The target is D-alanyl-D-alanine dipeptidase from Actinomycetes.

Target sequence: MPSIILMSDPEVARVPVRDCGEPLVDLRELPFVVVDPRQADAAGAFAHLREGVAWRLARAARLLPDGLRLLVTEGYRPLALQIEYFEAYAAELRLANPDWPEEYLREQTSRSLSPPEIGPHVAGAAVDLTLCTATGEELDMGTAVDASPEESDDACYTDAPHISEAARGNRRILSAALSTAGLVNYPTEWWHWSYGDRYWALMTGAPGALYGPAEFGGP

Starting binder sequence: MKKDLSEKQQDHLMYKTLILWLESEDYDEFEEELEKYFEEFQLTGDSDVAEEFIDKFLTDEEFEELKNR

Backbone model:
């Protein structure tokens, strides 16, 4: 079985970053996507992406079959929030696995959530999304967005073999549109796609990441 | 002059330009030029790239329309 490169792998951290300076834009103001508030933070950061990433979502949306829309659940995540989510999930895993060494615990945490210092959501470069119909009905993708490996019996992995034929077809539709638009998938999470971050650069062979940590809600 | 806008207003204008273009029937032709814009900006980080795009691809009428939207 080929190994998956994790966000925590040192290869990802070693990718150089030269932030190009693109601003965050509010996806709720764009006509080509649906934004679902299930991961909304109080400041609305969740609905934002770097301008160039939002452009690539627009390209992907045009490639979808008639009657389907992208449904975004989360884009930009402030660093403080990423730290909070990472530590909360690590605490859940610790409770279930009290004897795991700390380093192994953090490695297992990173299969579902990026380490804070590497986080592509913190860069405004990653988006969690699914498909919906023109009326907003979510398609069956085999799991909910954000399903953990534990909750889903690893069905959250993009290439999981044990999802229905309908769900596989829907994942292929999403993946084809986003890949054609230049985004890369994090293979442990069928919903997680990114452009311009460290992981994207490693997977595409680009010389470095275009986006470092983004700022939101200035003074 | 087109250039009395602050950097934040220029960034907002490019966002609105993107929306107007996505609603256009000439989408494919403009898409190629938008991709060249993003590639150049991402490589250089030069905010003047946005100004060059505006000057190249928007008439004065279109530019004024975007400022008012």
């Amino acid at each position: 079985m080929p190994s998956i490169i994790l966000m925590s792998d040192p290869e990802v951290a070693r990718v150089p970053v030269r932030d190009c300076g693109e601003p965050l834009v509010d996806l709720r103001e764009l006509p080509f996507v649906v934004v679902d508030p299930r991961q909304a933070d109080a400041a609305g950061a969740f609905a934002h992406l770097r301008e160039g990433v939002a452009w690539r979502l627009a390209r992907a949306a045009r490639l979808l079959p008639d009657g389907l829309r992208l449904l975004v659940t989360e884009g930009y995540r402030p660093l403080a929030l990423q730290i909070e989510y990472f530590e909360a999930y690590a605490a859940e895993l610790r409770l279930a696995n009290p004897d795991w060494p700390e380093e192994y615990l953090r490695e297992q945490t990173s299969r579902s959530l990026s380490p804070p210092e590497i986080g592509p959501h913190v860069a405004g470069a990653a988006v969690d999304l699914t498909l919906c119909t023109a009326t907003g009905e979510e398609l069956d993708m085999g799991t909910a967005v954000d399903a953990s490996p534990e909750e889903s019996d690893d069905a959250c992995y993009t290439d999981a073999p044990h999802i229905s034929e309908a769900a596989r077809g829907n994942r292929r539709i999403l993946s084809a549109a986003l890949s054609t638009a230049g985004l890369v998938n994090y293979p442990t999470e069928w919903w997680h796609w990114s452009y311009g971050d460290r992981y994207w650069a490693l997977m595409t062979g680009a010389p470095g990441a275009l986006y470092g940590p983004a700022e939101f809600g200035g003074p | 002059m087109k250039k009395d806008l602050s950097e934040k207003q220029q960034d907002h204008l490019m966002y609105k330009t993107l929306i107007l273009w996505l609603e256009s029937e000439d989408y494919d032709e403009f898409e190629e030029e938008l991709e060249k814009y993003f590639e150049e900006f991402q490589l250089t980080g030069d905010s003047d790239v946005a100004e060059e795009f505006i000057d190249k691809f928007l008439t004065d009428e279109e530019f004024e329309e975007l400022k008012n939207r």

All structures and binding outcomes here are computed, not measured.

## Design 1

Suppose His12Lys is introduced into the binder. What happens to binding relative to the reference, the best design so far (at first, the starting binder)?

It is predicted to weaken greatly. His12, on the binder's first helix, has no steady target contact, and the variant cannot be placed reliably, so contacts do not explain the loss.

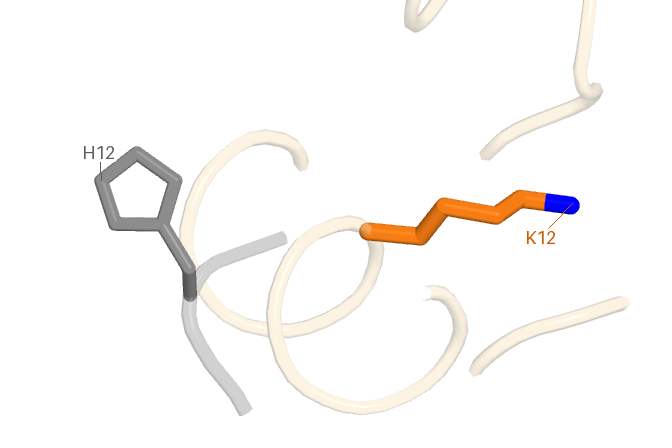
His12Lys, with the old side chain gray and the new one orange; target residues, blue in close-ups, are too distant to appear here. Each close-up shows one of several predicted models, with close polar atoms joined by dashes; the text counts only contacts that most of the models share.

## Design 2

Does Leu22Ala raise binding?

No, it lowers predicted binding. Leu22, on the first helix, rests against target Phe32 and Ala58, whereas the variant has no dependable bound position. Alanine is probably too short to fill that hydrophobic space.

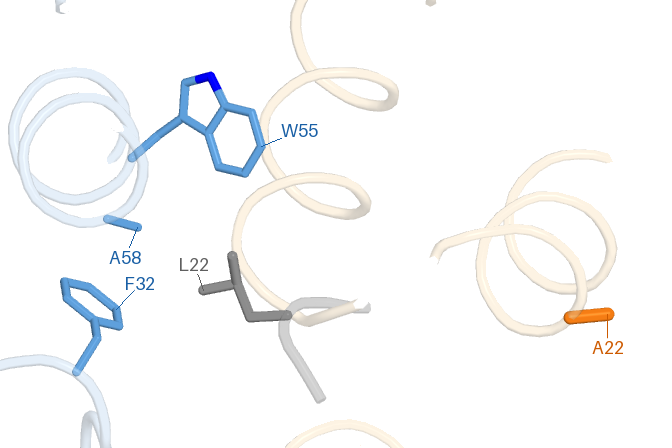
Leu22Ala, with target Phe32, Trp55 and Ala58.

## Design 3

What verdict describes the binding consequence of Phe41Ile?

Decline, by prediction. Phe41, on the binder's second helix, lies against target Gly21 and Glu22. The variant's placement is uncertain, but a flat ring may cover this loop better than a branched aliphatic chain.

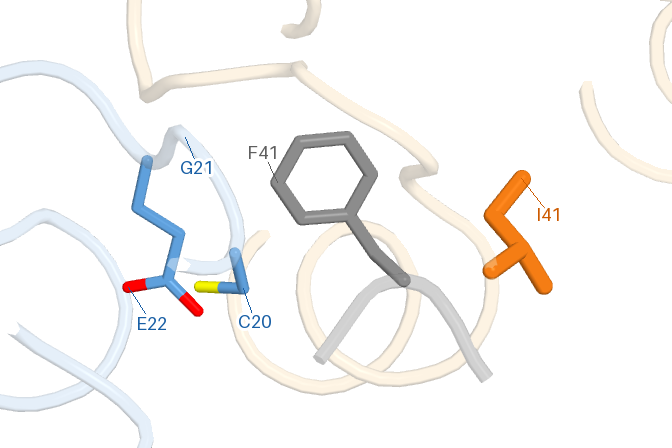
Phe41Ile, with target Cys20, Gly21 and Glu22.

## Design 4

How do Tyr27Ala and Phe38Met together alter the interaction with the target?

The predicted interaction is greatly diminished. In the reference, Tyr27 leans on target Arg62, while Phe38 nestles among target Glu22, Glu51, Gly52 and Trp55. No trustworthy complex emerges without these second-helix rings, and either loss could be responsible.

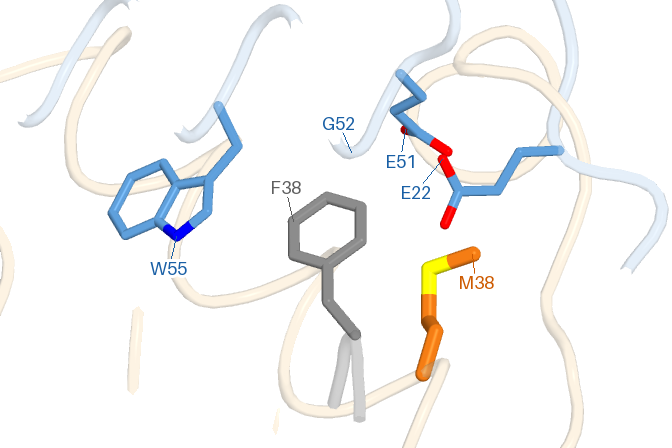
Phe38Met, with target Glu22, Glu51, Gly52 and Trp55.

## Design 5

Might the Gln42Trp variant be expected to bind differently?

Yes, far poorer binding is expected. Gln42, on the second helix, hydrogen-bonds to target Glu22, Tyr195 and Tyr211 and touches target Cys20 and Leu210. Tryptophan's contacts are unresolved, but its bulky ring probably cannot reproduce the amide's polar network.

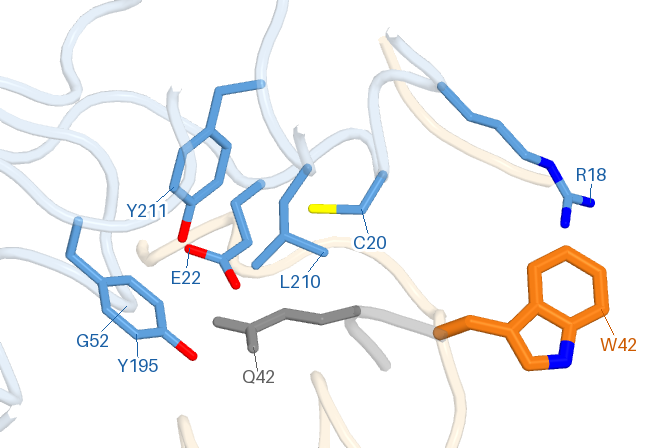
Gln42Trp, with target residues including Glu22, Tyr195 and Tyr211.

## Design 6

Is the Tyr27Trp variant a stronger or weaker binder than the reference?

Weaker, as modelled. Tyr27 sits against target Arg62, and the variant's arrangement is unclear. Both rings can stack on arginine, so aromatic character alone seems insufficient here.

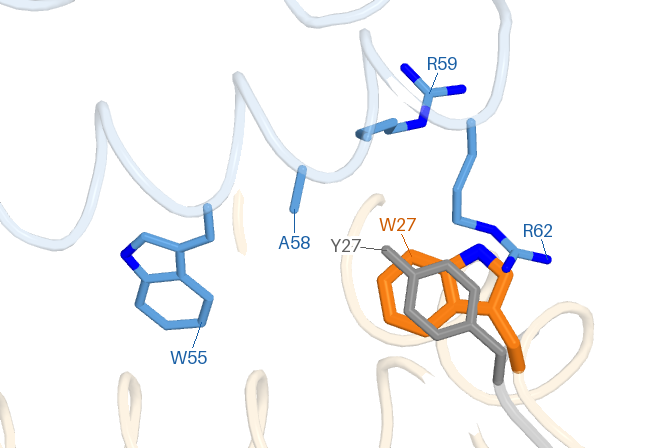
Tyr27Trp, with target Trp55, Ala58, Arg59 and Arg62.

## Design 7

Suppose Met14Phe and Phe38Leu are introduced. What happens to binding?

It is expected to weaken sharply. Met14, on the first helix, only grazes target Glu51, while Phe38 fits against target Gly52, Trp55 and nearby residues. The variant lacks a convincing placement. Leucine may fill the ring's space poorly, though the changes cannot be separated.

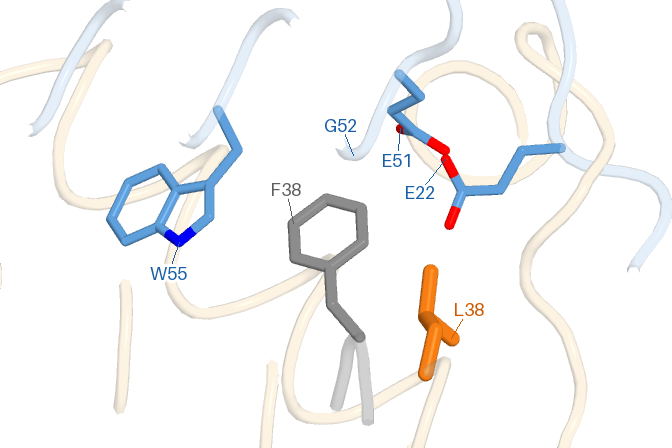
Phe38Leu, with target Glu22, Glu51, Gly52 and Trp55.

## Design 8

Do Tyr27Asn and Phe41Leu raise binding?

No, they lower predicted binding substantially, leaving the complex poorly defined. The binder gives up one ring against target Arg62 and another against target Gly21 and Glu22. Both positions have proved sensitive alone, so both changes may contribute.

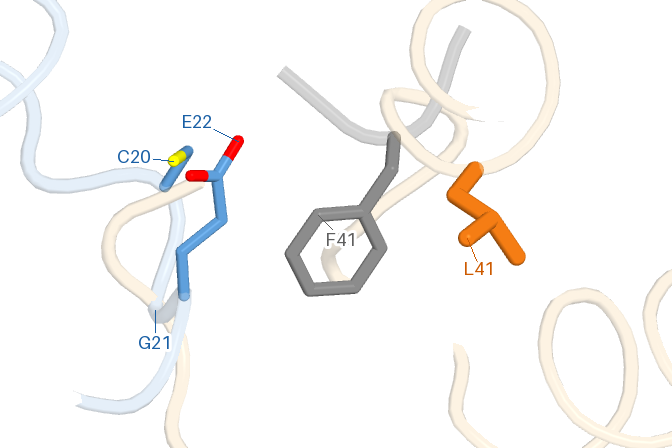
Phe41Leu, with target Cys20, Gly21 and Glu22.

## Design 9

What is the binding consequence of Met14Asp?

Decline, and the predicted drop is large. Met14 merely brushes target Glu51, so lost contact explains little. Aspartate might repel that glutamate or destabilize the binder's helix, but no reliable complex is available to tell.

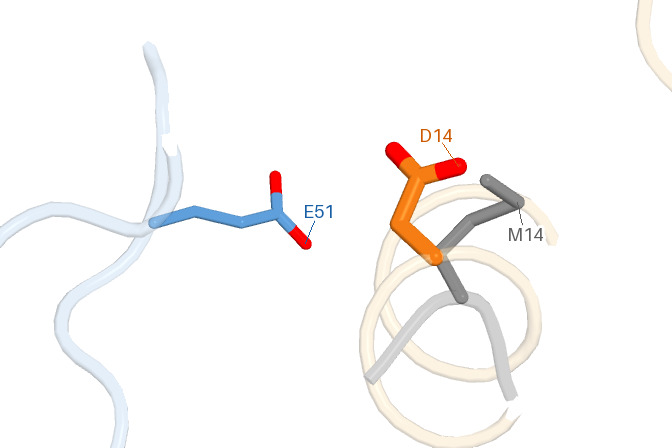
Met14Asp, with target Glu51.

## Design 10

How do Met14Tyr and Tyr15Asn alter the interaction?

It is strongly diminished in the prediction, and the new contacts are uncertain. Met14 hardly reaches target Glu51, but Tyr15 covers target Val25, Glu29 and Leu30 and hydrogen-bonds to the backbone of target Asp26. Small, polar asparagine plausibly suits this patch poorly, though Met14Tyr may also matter.

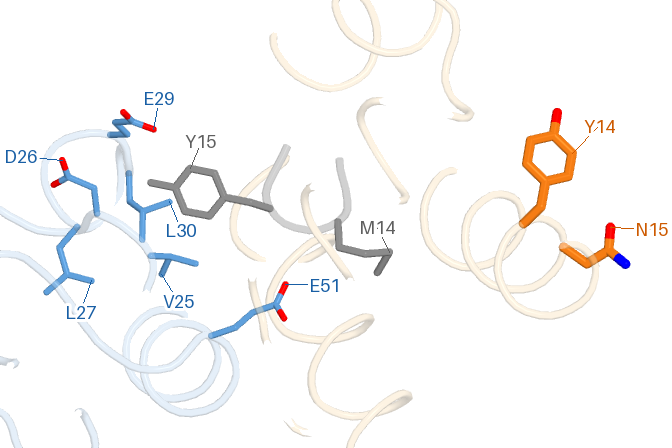
Met14Tyr and Tyr15Asn, with target residues including Val25, Asp26, Leu30 and Glu51.

## Design 11

Might a variant with Lys3Glu and Gly45Gln be expected to bind differently?

Yes, much poorer binding is expected. Both positions lie in binder loops: Lys3 has no lasting target contact, and Gly45 just reaches target Cys20. With the variant's position unresolved, these sparse contacts leave the result unexplained.

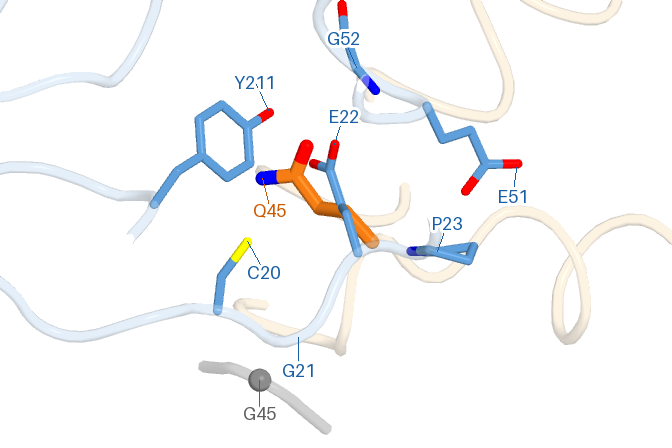
Gly45Gln, with target residues including Cys20, Gly21 and Glu22.

## Design 12

Is the Glu35Ala variant stronger or weaker than the reference?

It is a weaker binder, by prediction. Glu35, on the second helix, forms a salt bridge with target Arg59. The variant cannot be positioned with certainty, but alanine's inability to make that polar contact is a likely cause.

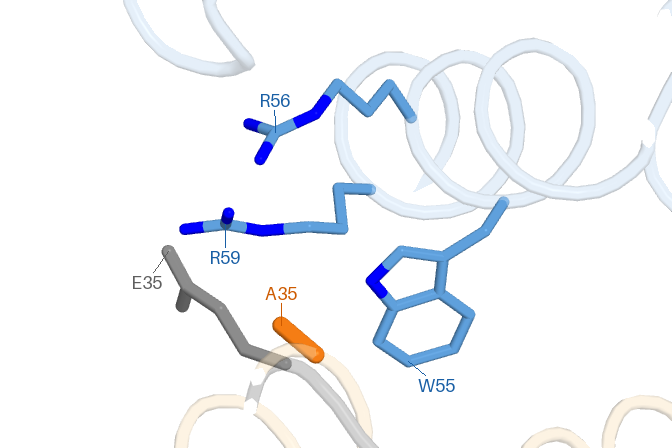
Glu35Ala, with target Trp55, Arg56 and Arg59.

## Design 13

Suppose Tyr15Phe is introduced. What happens to binding?

It is predicted to improve greatly, and this design becomes the reference. Phe15 keeps the contacts with target Val25, Glu29 and Leu30, loses the hydrogen bond to target Asp26 and gains a backbone hydrogen bond to target Glu51. The site may prefer a ring with no hydroxyl to bury.

Elsewhere, binder Lys16 gains a salt bridge with target Glu29, binder Tyr27 hydrogen-bonds to target Trp55, and binder Gln42 leaves target Cys20.

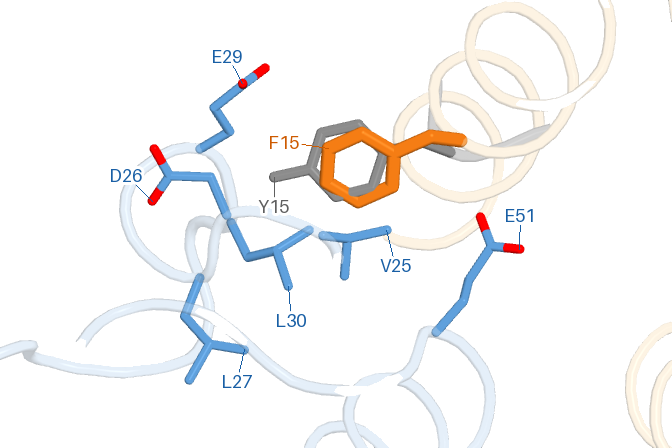
Tyr15Phe, with target residues including Val25, Asp26, Glu29, Leu30 and Glu51.

## Design 14

Do Phe15Leu and Glu23His raise binding?

No, computed binding falls steeply, with no well-defined complex. The first helix loses its ring against target Val25, Glu29 and Leu30, along with the glutamate touching target Pro31. Position 15 may need more than hydrophobicity, but neither change is isolated.

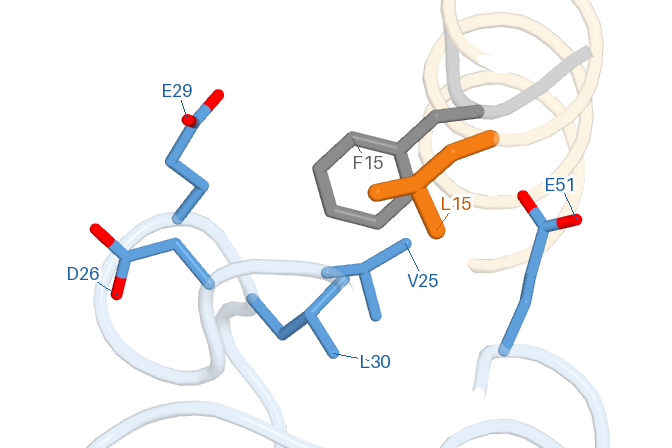
Phe15Leu, with target Val25, Asp26, Glu29, Leu30 and Glu51.

## Design 15

Which word sums up the binding consequence of Leu22Ile?

Decline, predicted to be large. Leu22 touches target Phe32 and Ala58, whereas Ile22 holds no steady contact. The binder shifts: its Phe15 now rests on target Glu51 and Ala54 but loses its backbone hydrogen bond, and both Phe15 and binder Lys16 leave target Glu29. Since alanine also fares poorly, leucine's reach and shape seem important.

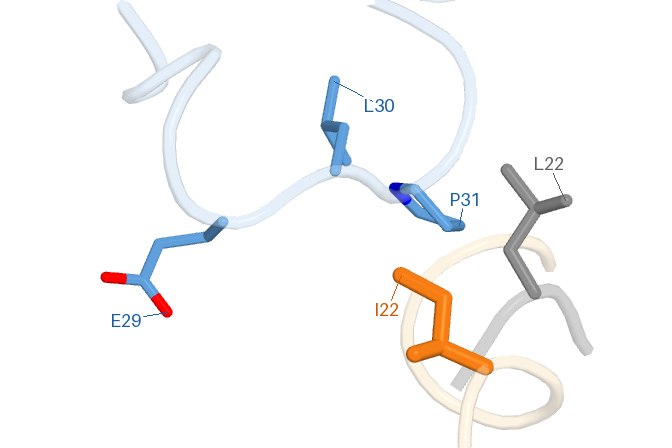
Leu22Ile, with target Glu29, Leu30 and Pro31.

## Design 16

How do Asp11Tyr and Ile19Met alter the interaction?

The predicted interaction is enhanced, and both first-helix changes join Tyr15Phe in the reference. Asp11 touches only target Pro23, while Tyr11 also covers target Gly21 and Glu22 and hydrogen-bonds to the backbone of target Cys20. Ile19 skims target Glu29 and Leu30, while Met19 settles on target Trp55 and Ala58. Either better fit could account for the gain.

The binder also shifts. Its His12 gains a hydrogen bond to target Glu51, and its Phe15 trades the backbone hydrogen bond for packing against target Glu51 and Ala54. Binder Phe15 and Lys16 both release target Glu29, suggesting those contacts are dispensable.

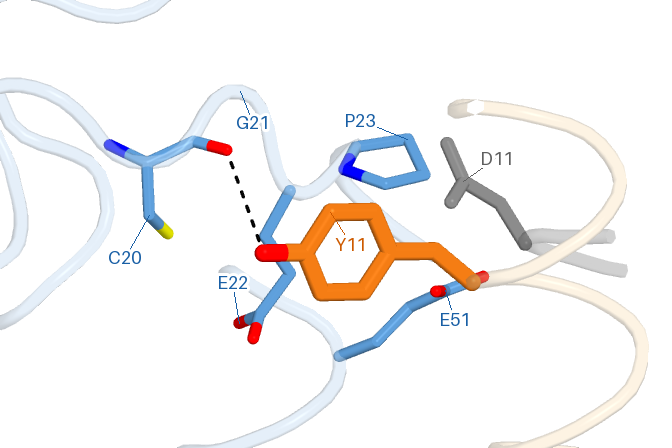
Asp11Tyr, with target Cys20, Gly21, Glu22, Pro23 and Glu51.

## Design 17

Might a variant with Lys3Ser and His12Lys be expected to bind differently?

No, predicted binding is similar, and the reference stands. Position 3 makes no steady contact either way. Lys12 touches target Pro23 in place of histidine's hydrogen bond to target Glu51, while binder Met19 and Leu22 lose target Ala58 and Arg59, respectively. The contrast with design 1 suggests that the cost of His12Lys depends on the surrounding sequence.

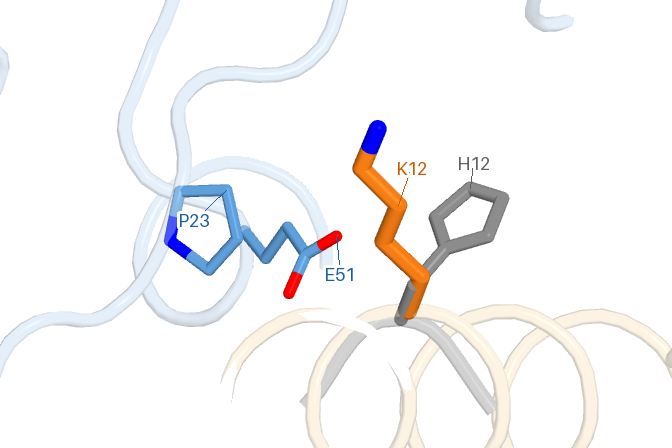
His12Lys, with target Pro23 and Glu51.

## Design 18

Is the Glu35Gln variant a stronger or weaker binder than the reference?

Neither; it is predicted to be about on par, and is not carried forward. Gln35 stays against target Trp55 and replaces salt bridges to target Arg56 and Arg59 with a hydrogen bond to the latter. Binder Glu39 loses its hydrogen bond to target Tyr195. Given alanine's earlier cost, a long polar side chain may matter more here than charge.

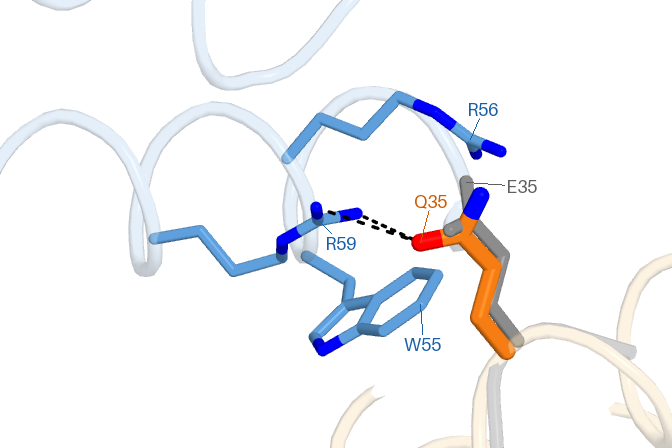
Glu35Gln, with target Trp55, Arg56 and Arg59.

## What the target wants

The best is design 16, carrying Asp11Tyr, Tyr15Phe and Ile19Met, with a confidently modelled interface and far better predicted binding than the starting binder.

Its sequence: MKKDLSEKQQYHLMFKTLMLWLESEDYDEFEEELEKYFEEFQLTGDSDVAEEFIDKFLTDEEFEELKNR

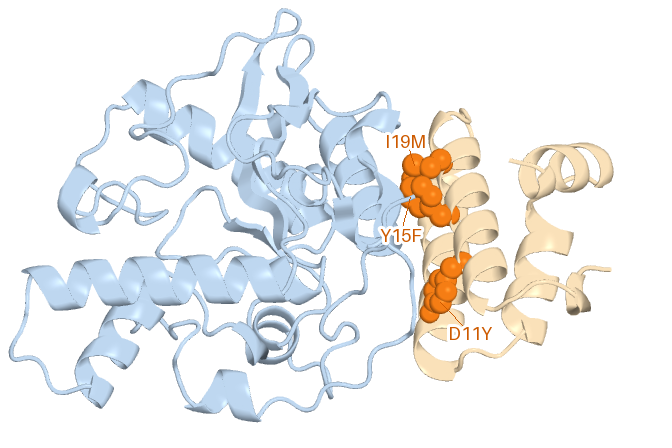
The final complex, with the target pale blue, the binder pale orange and side chains that differ from the start as orange spheres.

The predictions favor a binder whose two helices surround target Trp55 with hydrophobic side chains. On the first helix, the clearest preferences are phenylalanine at 15 and leucine at 22, with Leu18 also meeting that tryptophan. Tyrosine at 11, along the target's Cys20–Pro23 loop, and methionine at 19 are favored as a pair.

On the second helix, the predictions favor keeping Tyr27 and Phe41, a hydrogen-bonding glutamine at 42, and glutamate or glutamine at 35. Phe38 also appears important, though it is only altered alongside other positions. Binder Asp28, Glu31 and Glu39 pair with target Arg62, Arg59 and Arg56, respectively, but their contributions are untested.

The predictions disfavor alanine at 22 or 35, isoleucine at 22 or 41, tryptophan at 27 or 42, and aspartate at 14. Lysine at 12 is costly in one setting and tolerated in another, so even positions with little contact need rechecking as the binder changes.